# Side-chain chemistry at a nanobody interface with a T9SS sorting domain

The target was a T9SS type A sorting domain-containing protein from the Bacteroidota/Chlorobiota group: MLSGDKIKFRATITDTSIFYNTAHYPDAGWVVMNVLPPILNVEEENLLSFYELAQNFPNPFNPTTKIKYQLPEPVFVTIKVYDVLGNEIETLVNEERDAGSYKIDFNGLELTSGIYYYRITAGNFSQTKKMILLK

The starting binder was a nanobody (VHH), numbered here sequentially along its chain: QVQLVETGGGSVQAGDSLTLSCAASERIDSLQDIGWYRQVPGKEREPVAALSVFFDRTNYADSVEGRFTISRDNAKNTMYLRMSSLKPEDTAVYYCAASTKVLRRGRFEYWGQGTQVTVSS

Modelled complex:
């Protein structure tokens, strides 16, 4: 089934035997028709993660590192950095993002050496990773 | 549009090794994900191996883990499935698959025509 688009039209059901065997469901107005119900897909298994937050690289880092993440669908994403006391240091992402693979450059130049955490939240997906700044 | 062509199928004995190749019309390193599936006539196509190009990480179906290896050669624009310790139940048509974007519901966008692997007792 194709994603998303709906067409407003007056629905007519015609059998293949004769052209004007026609059924009209609404007396007036529009019917919104979805395409055929999706076939139940028993081939939906796959071996790859749909949501993912990768370990930053390099780690330890000085003073920059890269953080990769992946989204299988459009979703509102937050990615935030915290110190060991749980104080929020920085927000890296706070917006809706389409499905895709993403890379963030993180610069720790203004931070002290130590352990920091970064957390993603995207719908029901949440994951936290540790990164080590070593100036 | 990505075109995929499998080669390397054939008939072998149980315990043998066989390597399948899949030539791609696009650079492998420009793809998002690549994988191998197999199908026995009358059954649903099932995943065998997958590789996330973005994360450079592989995953395998339980039935083949430890025996099969997915890999790629970016210079040759080719992905591979090395199959060792083959069993009669590995008999199937094998398909390579690729996607240029993150998979939704496990569906790859592009598929090869398939290559037959037959493993005799």
């Amino acid at each position: 089934m194709l994603s998303g688009d709906k067409i407003k039209f007056r629905a007519t059901i015609t059998d293949t035997s004769i052209f004007y065997n026609t059924a009209h469901y609404p007396d007036a107005g529009w019917v919104v028709m979805n395409v055929l119900p999706p076939i139940l897909n028993v081939e939906e298994e796959n071996l790859l993660s749909f949501y993912e937050l990768a370990q930053n690289f390099p780690n330890p880092f000085n003073p920059t590192t890269k953080i990769k993440y992946q989204l299988p669908e459009p979703v509102f994403v937050t990615i935030k950095v915290y110190d060991v006391l749980g104080n929020e240091i920085e927000t890296l992402v706070n917006e809706e993002r389409d499905a895709g693979s993403y890379k963030i450059d993180f610069n720790g130049l203004e931070l002290t050496s130590g352990i920091y955490y970064y957390r993603i939240t995207a719908g029901n997906f949440s994951q936290t990773k540790k990164m080590i700044l070593l100036k | 549009q990505v075109q995929l062509v499998e080669t390397g199928g054939g008939s072998v004995q149980a315990g043998d090794s066989l390597t399948l190749s899949c030539a791609a019309s696009e650079r492998i390193d420009s793809l998002q994900d690549i994988g191998w599936y197999r199908q026995v006539p009358g059954k649903e196509r099932e995943p065998v191996a997958a590789l996330s190009v973005f994360f450079d990480r592989t995953n395998y179906a339980d039935s083949v883990e430890g025996r099969f290896t997915i890999s790629r050669d970016n210079a040759k624009n080719t992905m591979y499935l090395r199959m060792s310790s083959l069993k009669p139940e590995d008999t199937a048509v094998y398909y390579c698959a690729a996607s240029t974007k993150v998979l939704r519901r496990g569906r790859f966008e592009y598929w090869g025509q398939g290559t037959q692997v037959t493993v005799s007792s």

The site comprised target strand residues Lys68 to Leu71 and Gly100 to Lys103, together with neighbouring loops, notably Leu47 to Ala54. Binder Phe54 and Phe55 in CDR2 lay against the strands, while binder Asp33, Pro47, Ala50 and Asn59 gathered around target Leu47 and Leu48. All complexes were modelled, and every binding outcome is a prediction drawn from them. Each candidate was compared with its parent, the best design up to that point.

## The CDR3 loop

The first candidate carried R105K, replacing an arginine that only grazed target Glu44 and Phe50. This mutation was predicted to benefit binding, and the candidate became the parent. Lys105 packed against target Glu43, binder Arg104 gained a salt bridge to Glu73, and the backbone of binder Gly106 gained a hydrogen bond to Asn46. Lysine may have let the loop settle differently while keeping a positive charge near the acidic residues.

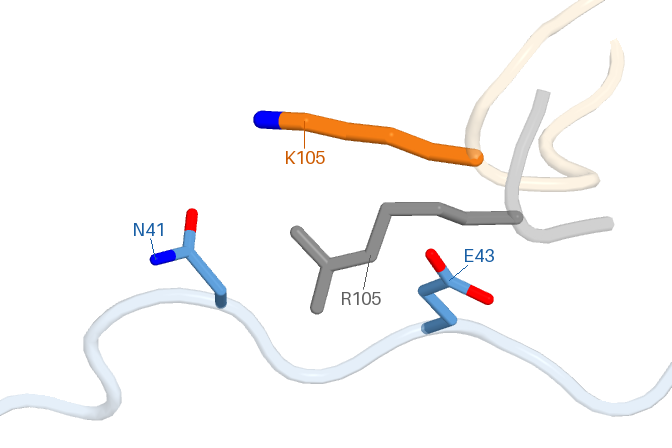
R105K beside target Asn41 and Glu43, with the old side chain gray, the new one orange and target residues blue. In every panel, a dashed line is a polar contact in that particular model; the text goes by what most predictions agree on, which may be fewer bonds.

L103I+R104H altered a leucine in slight contact with target Phe50 and Pro72, and the arginine paired with Glu73. The model suggested that affinity fell far below the parent's, and it found no reliable pose. Histidine is shorter than arginine and mostly uncharged, while isoleucine branches close to the backbone, but their effects could not be separated.

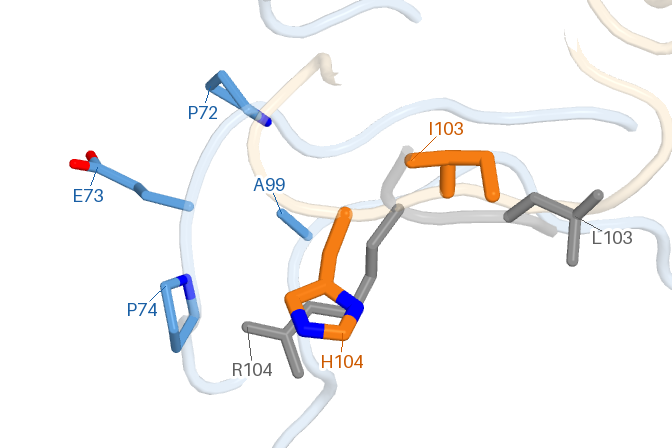
L103I+R104H near target Pro72, Glu73, Pro74 and Ala99.

## CDR2 and the flanks of CDR3

F55Y added a hydroxyl to the ring that packed against target Glu52, Ala54, Lys68, Tyr69 and Gln70. The binder was now predicted to engage the target far less readily, with no dependable placement. The ring was probably too closely surrounded to accommodate an extra polar atom.

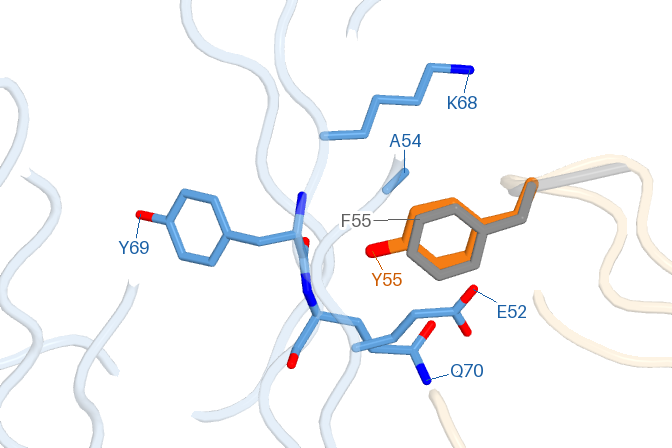
F55Y among target Glu52, Ala54, Lys68, Tyr69 and Gln70.

G106S gave a side chain to the CDR3 glycine whose backbone bonded to target Asn46. The modelled interaction roughly matched that of the parent, which was retained. Ser106 lacked the hydrogen bond and merely brushed target Glu44, suggesting that this bond contributed little.

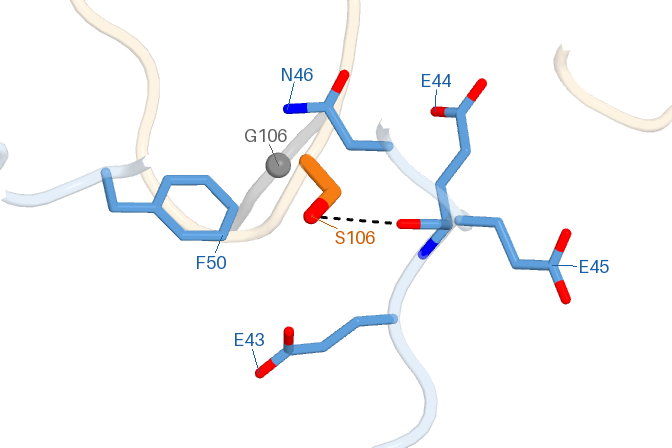
G106S beside target Glu43 to Asn46 and Phe50.

R57K exchanged the CDR2 arginine that formed a salt bridge with target Glu52. In the computational screen, it was predicted to weaken binding greatly, and the pose became uncertain. Positive charge alone was apparently insufficient: the bridge may have needed arginine's longer reach and its flat guanidinium group, which can donate paired hydrogen bonds.

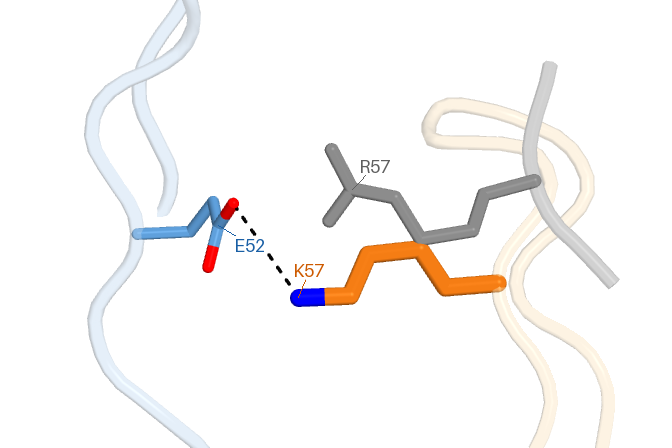
R57K opposite target Glu52.

L103Y placed an aromatic ring where the CDR3 leucine had lightly touched target Phe50 and Pro72. Relative to the parent, it was predicted to be highly detrimental, and no credible complex emerged. The leucine's sparse contacts did not explain this, although the loop in this parent may have positioned the ring poorly.

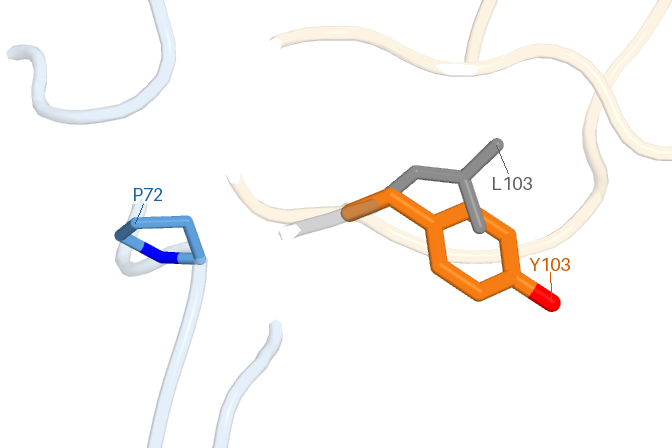
L103Y near target Pro72.

## The strand face around target Gln70

Q32V replaced the CDR1 glutamine that hydrogen-bonded to target Gln70 and Ser101. The model suggested much lower affinity and could not place the binder with confidence. A valine side chain cannot form hydrogen bonds, so it probably left these polar groups without a binder partner.

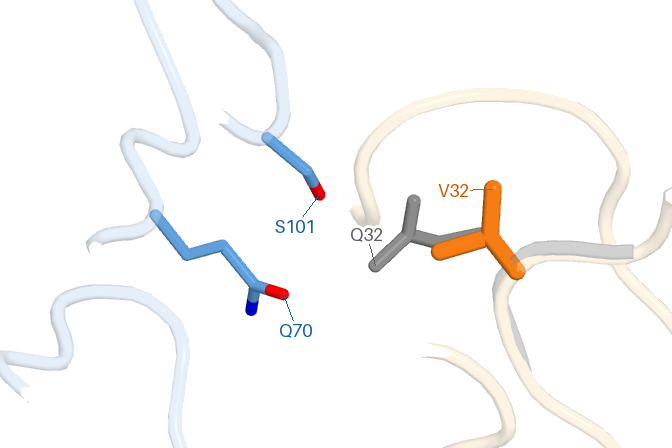
Q32V facing target Gln70 and Ser101.

F55Q substituted a flexible amide for the ring lying between target Glu52 and Ala54 and the Lys68 to Gln70 strand. The binder was expected to associate far less readily, and its position was unresolved. Together with F55Y, this suggested a need for a flat, wholly nonpolar side chain, even though several surrounding residues had polar ends.

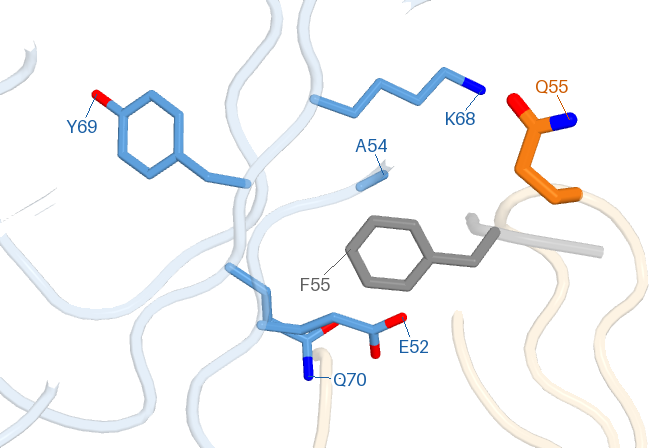
F55Q among target Glu52, Ala54, Lys68, Tyr69 and Gln70.

V102P changed the CDR3 valine that rested on target Gln70, Pro72 and Gly100. The predicted interaction was far stronger than the parent's, and this candidate became the new parent. The pose shifted, with Pro102 packing on Gln70 and Gly100 but no longer on Pro72. Binder Arg104 gained packing against target Phe50, and binder Arg107 packed on Leu48 and hydrogen-bonded to the Ser49 backbone, while the bond from binder Gly106 to Asn46 disappeared. Because proline restricts the backbone, the gain plausibly came from a loop shape that brought other residues onto the target.

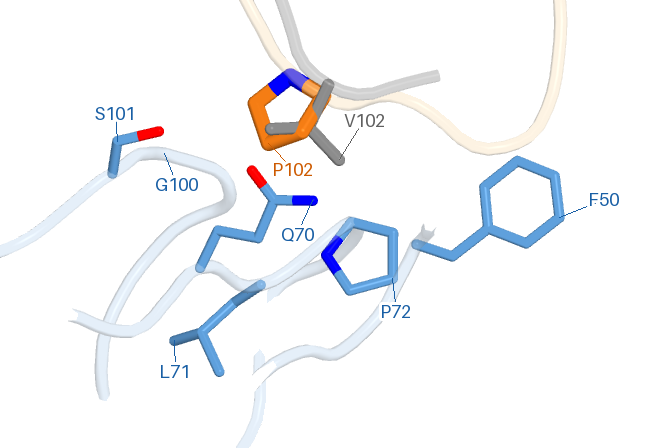
V102P with target Phe50, Gln70, Leu71, Pro72, Gly100 and Ser101.

Q32H+R57S replaced both the glutamine bonded to target Gln70 and Ser101 and the arginine paired with Glu52. The screen predicted a large loss of binding, without a trustworthy pose. Serine could not preserve the salt bridge, a plausible cause given R57K, but the histidine may also have contributed.

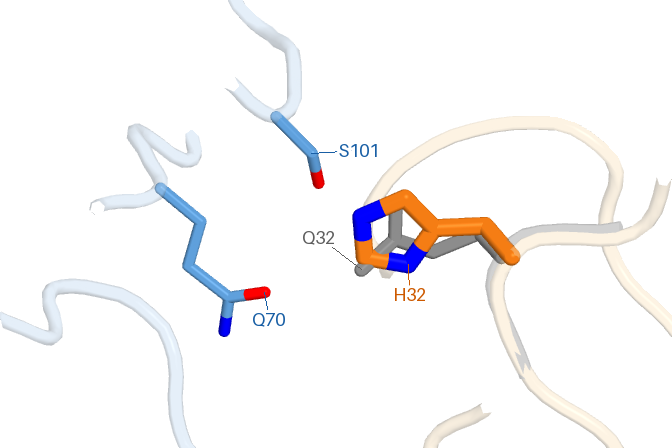
Q32H facing target Gln70 and Ser101.

Q32N+L103Y shortened that same glutamine and enlarged the leucine that now skimmed target Phe50, Pro72 and Ala99. The pair was predicted to benefit binding, and both mutations passed into the next parent. In a shifted pose, Asn32 kept the hydrogen bond to Ser101 but not to Gln70, and Tyr103 packed on Ala99. Neither mutation could be credited alone. Since L103Y had fared badly before, its effect appeared to depend on context, with Pro102, Asn32 or both perhaps allowing the ring to fit.

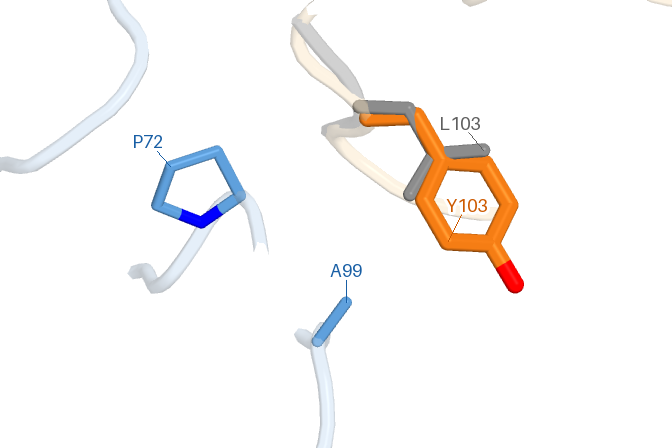
L103Y beside target Pro72 and Ala99.

## Around target Leu48 and Phe50

D33Y+Y110I replaced a CDR1 aspartate packed on target Leu48 and a CDR3 tyrosine with no persistent target contact. The model suggested far lower affinity and gave no convincing arrangement of the two proteins. Tyr33 may have crowded the interface, or Ile110 may have disturbed the support of CDR3.

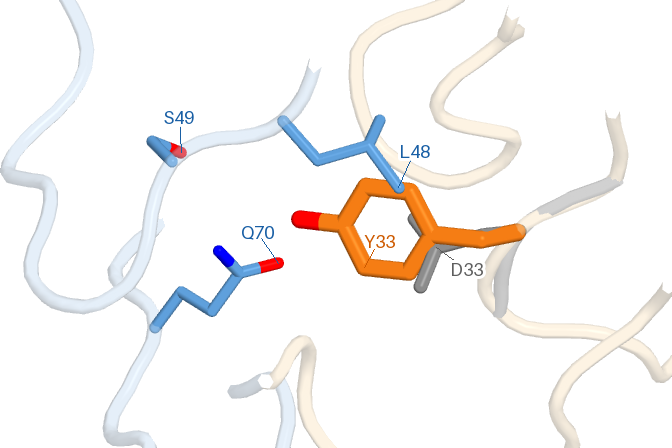
D33Y near target Leu48, Ser49 and Gln70.

D33W changed only the aspartate against target Leu48. The binder was predicted to bind much less readily, again without a well-defined pose. Although a leucine might seem to invite a hydrophobic partner, both aromatic substitutions were consistent with limited room here, or with a role for the lost carboxylate.

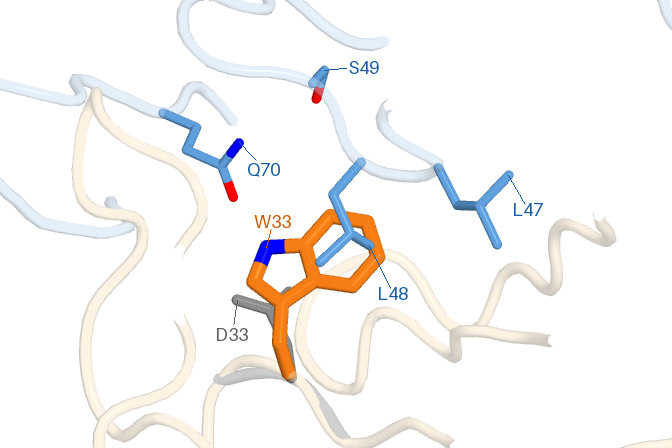
D33W near target Leu47, Leu48, Ser49 and Gln70.

S52R+P102I altered a CDR2 serine at the margin of target Leu48 and the proline on Gln70 and Gly100. The computed interaction was far weaker than the parent's, and the binder could not be reliably positioned. Isoleucine may have undone the loop shape attributed to proline, and arginine may have been too large, but neither was tested alone.

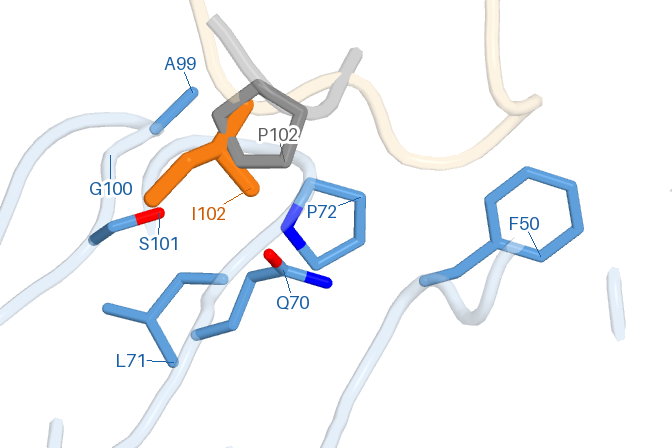
P102I with target Phe50, Gln70 to Pro72 and Ala99 to Ser101.

K105P replaced a CDR3 lysine that by then had no steady contact with the target. The screen predicted much weaker binding, so the parent stood. Pro105 packed on target Phe50, but the pose shifted, binder Tyr103 left Ala99, and binder Arg107 lost both Leu48 and the Ser49 backbone. This proline probably forced a loop shape that sacrificed more than it gained.

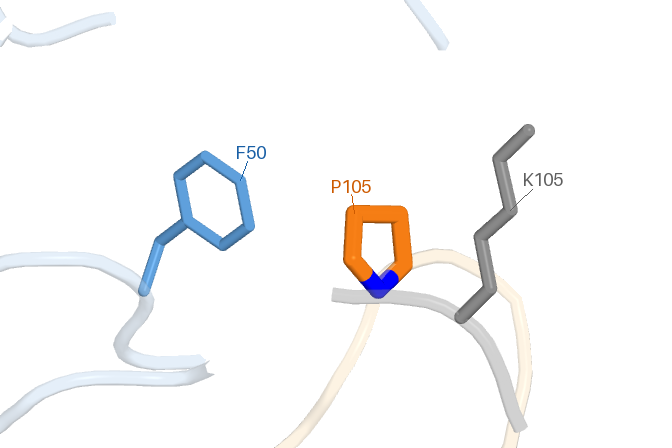
K105P beside target Phe50.

## Preferences of the site

The best design overall carried Q32N+V102P+L103Y+R105K and was predicted to bind far better than the starting nanobody, with a confidently modelled interface: QVQLVETGGGSVQAGDSLTLSCAASERIDSLNDIGWYRQVPGKEREPVAALSVFFDRTNYADSVEGRFTISRDNAKNTMYLRMSSLKPEDTAVYYCAASTKPYRKGRFEYWGQGTQVTVSS

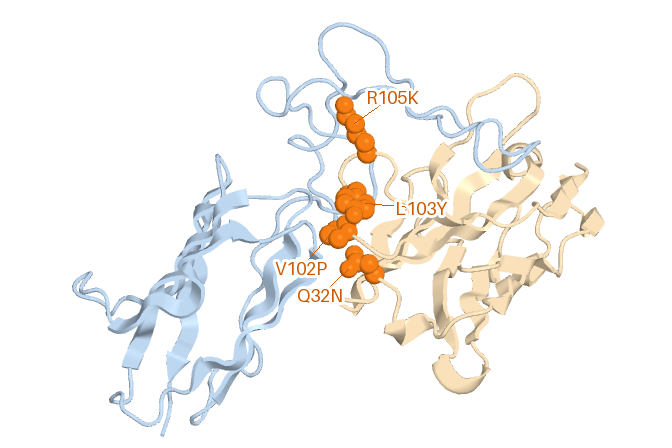
The final complex, with the target pale blue, the binder pale orange and side chains that differ from the start as orange spheres.

In CDR2, the predictions favored phenylalanine at binder position 55, packed against target Glu52, Ala54, Lys68 and Gln70, and arginine at 57, paired with Glu52. Binder Phe54, never varied, bonded through its backbone to target Lys68 and packed on Lys68, Ser101 and Tyr102. In CDR1, they favored an amide at 32 that reached target Ser101, and the small Asp33 against Leu48. Binder Pro47, Ala50, Asn59 and Phe108, also unvaried, helped cover target Leu47 and Leu48.

In CDR3, they favored lysine at 105 and proline at 102, with binder Arg104 lying on target Phe50 and Pro72, and Arg107 on Leu48 and the Ser49 backbone. Tyrosine at 103 was favored only alongside Pro102 and Asn32. The predictions argued against polar groups at 55, lysine at 57, valine at 32, large aromatics at 33 and proline at 105, where even a residue free of steady target contact appeared to govern how the loop met the site.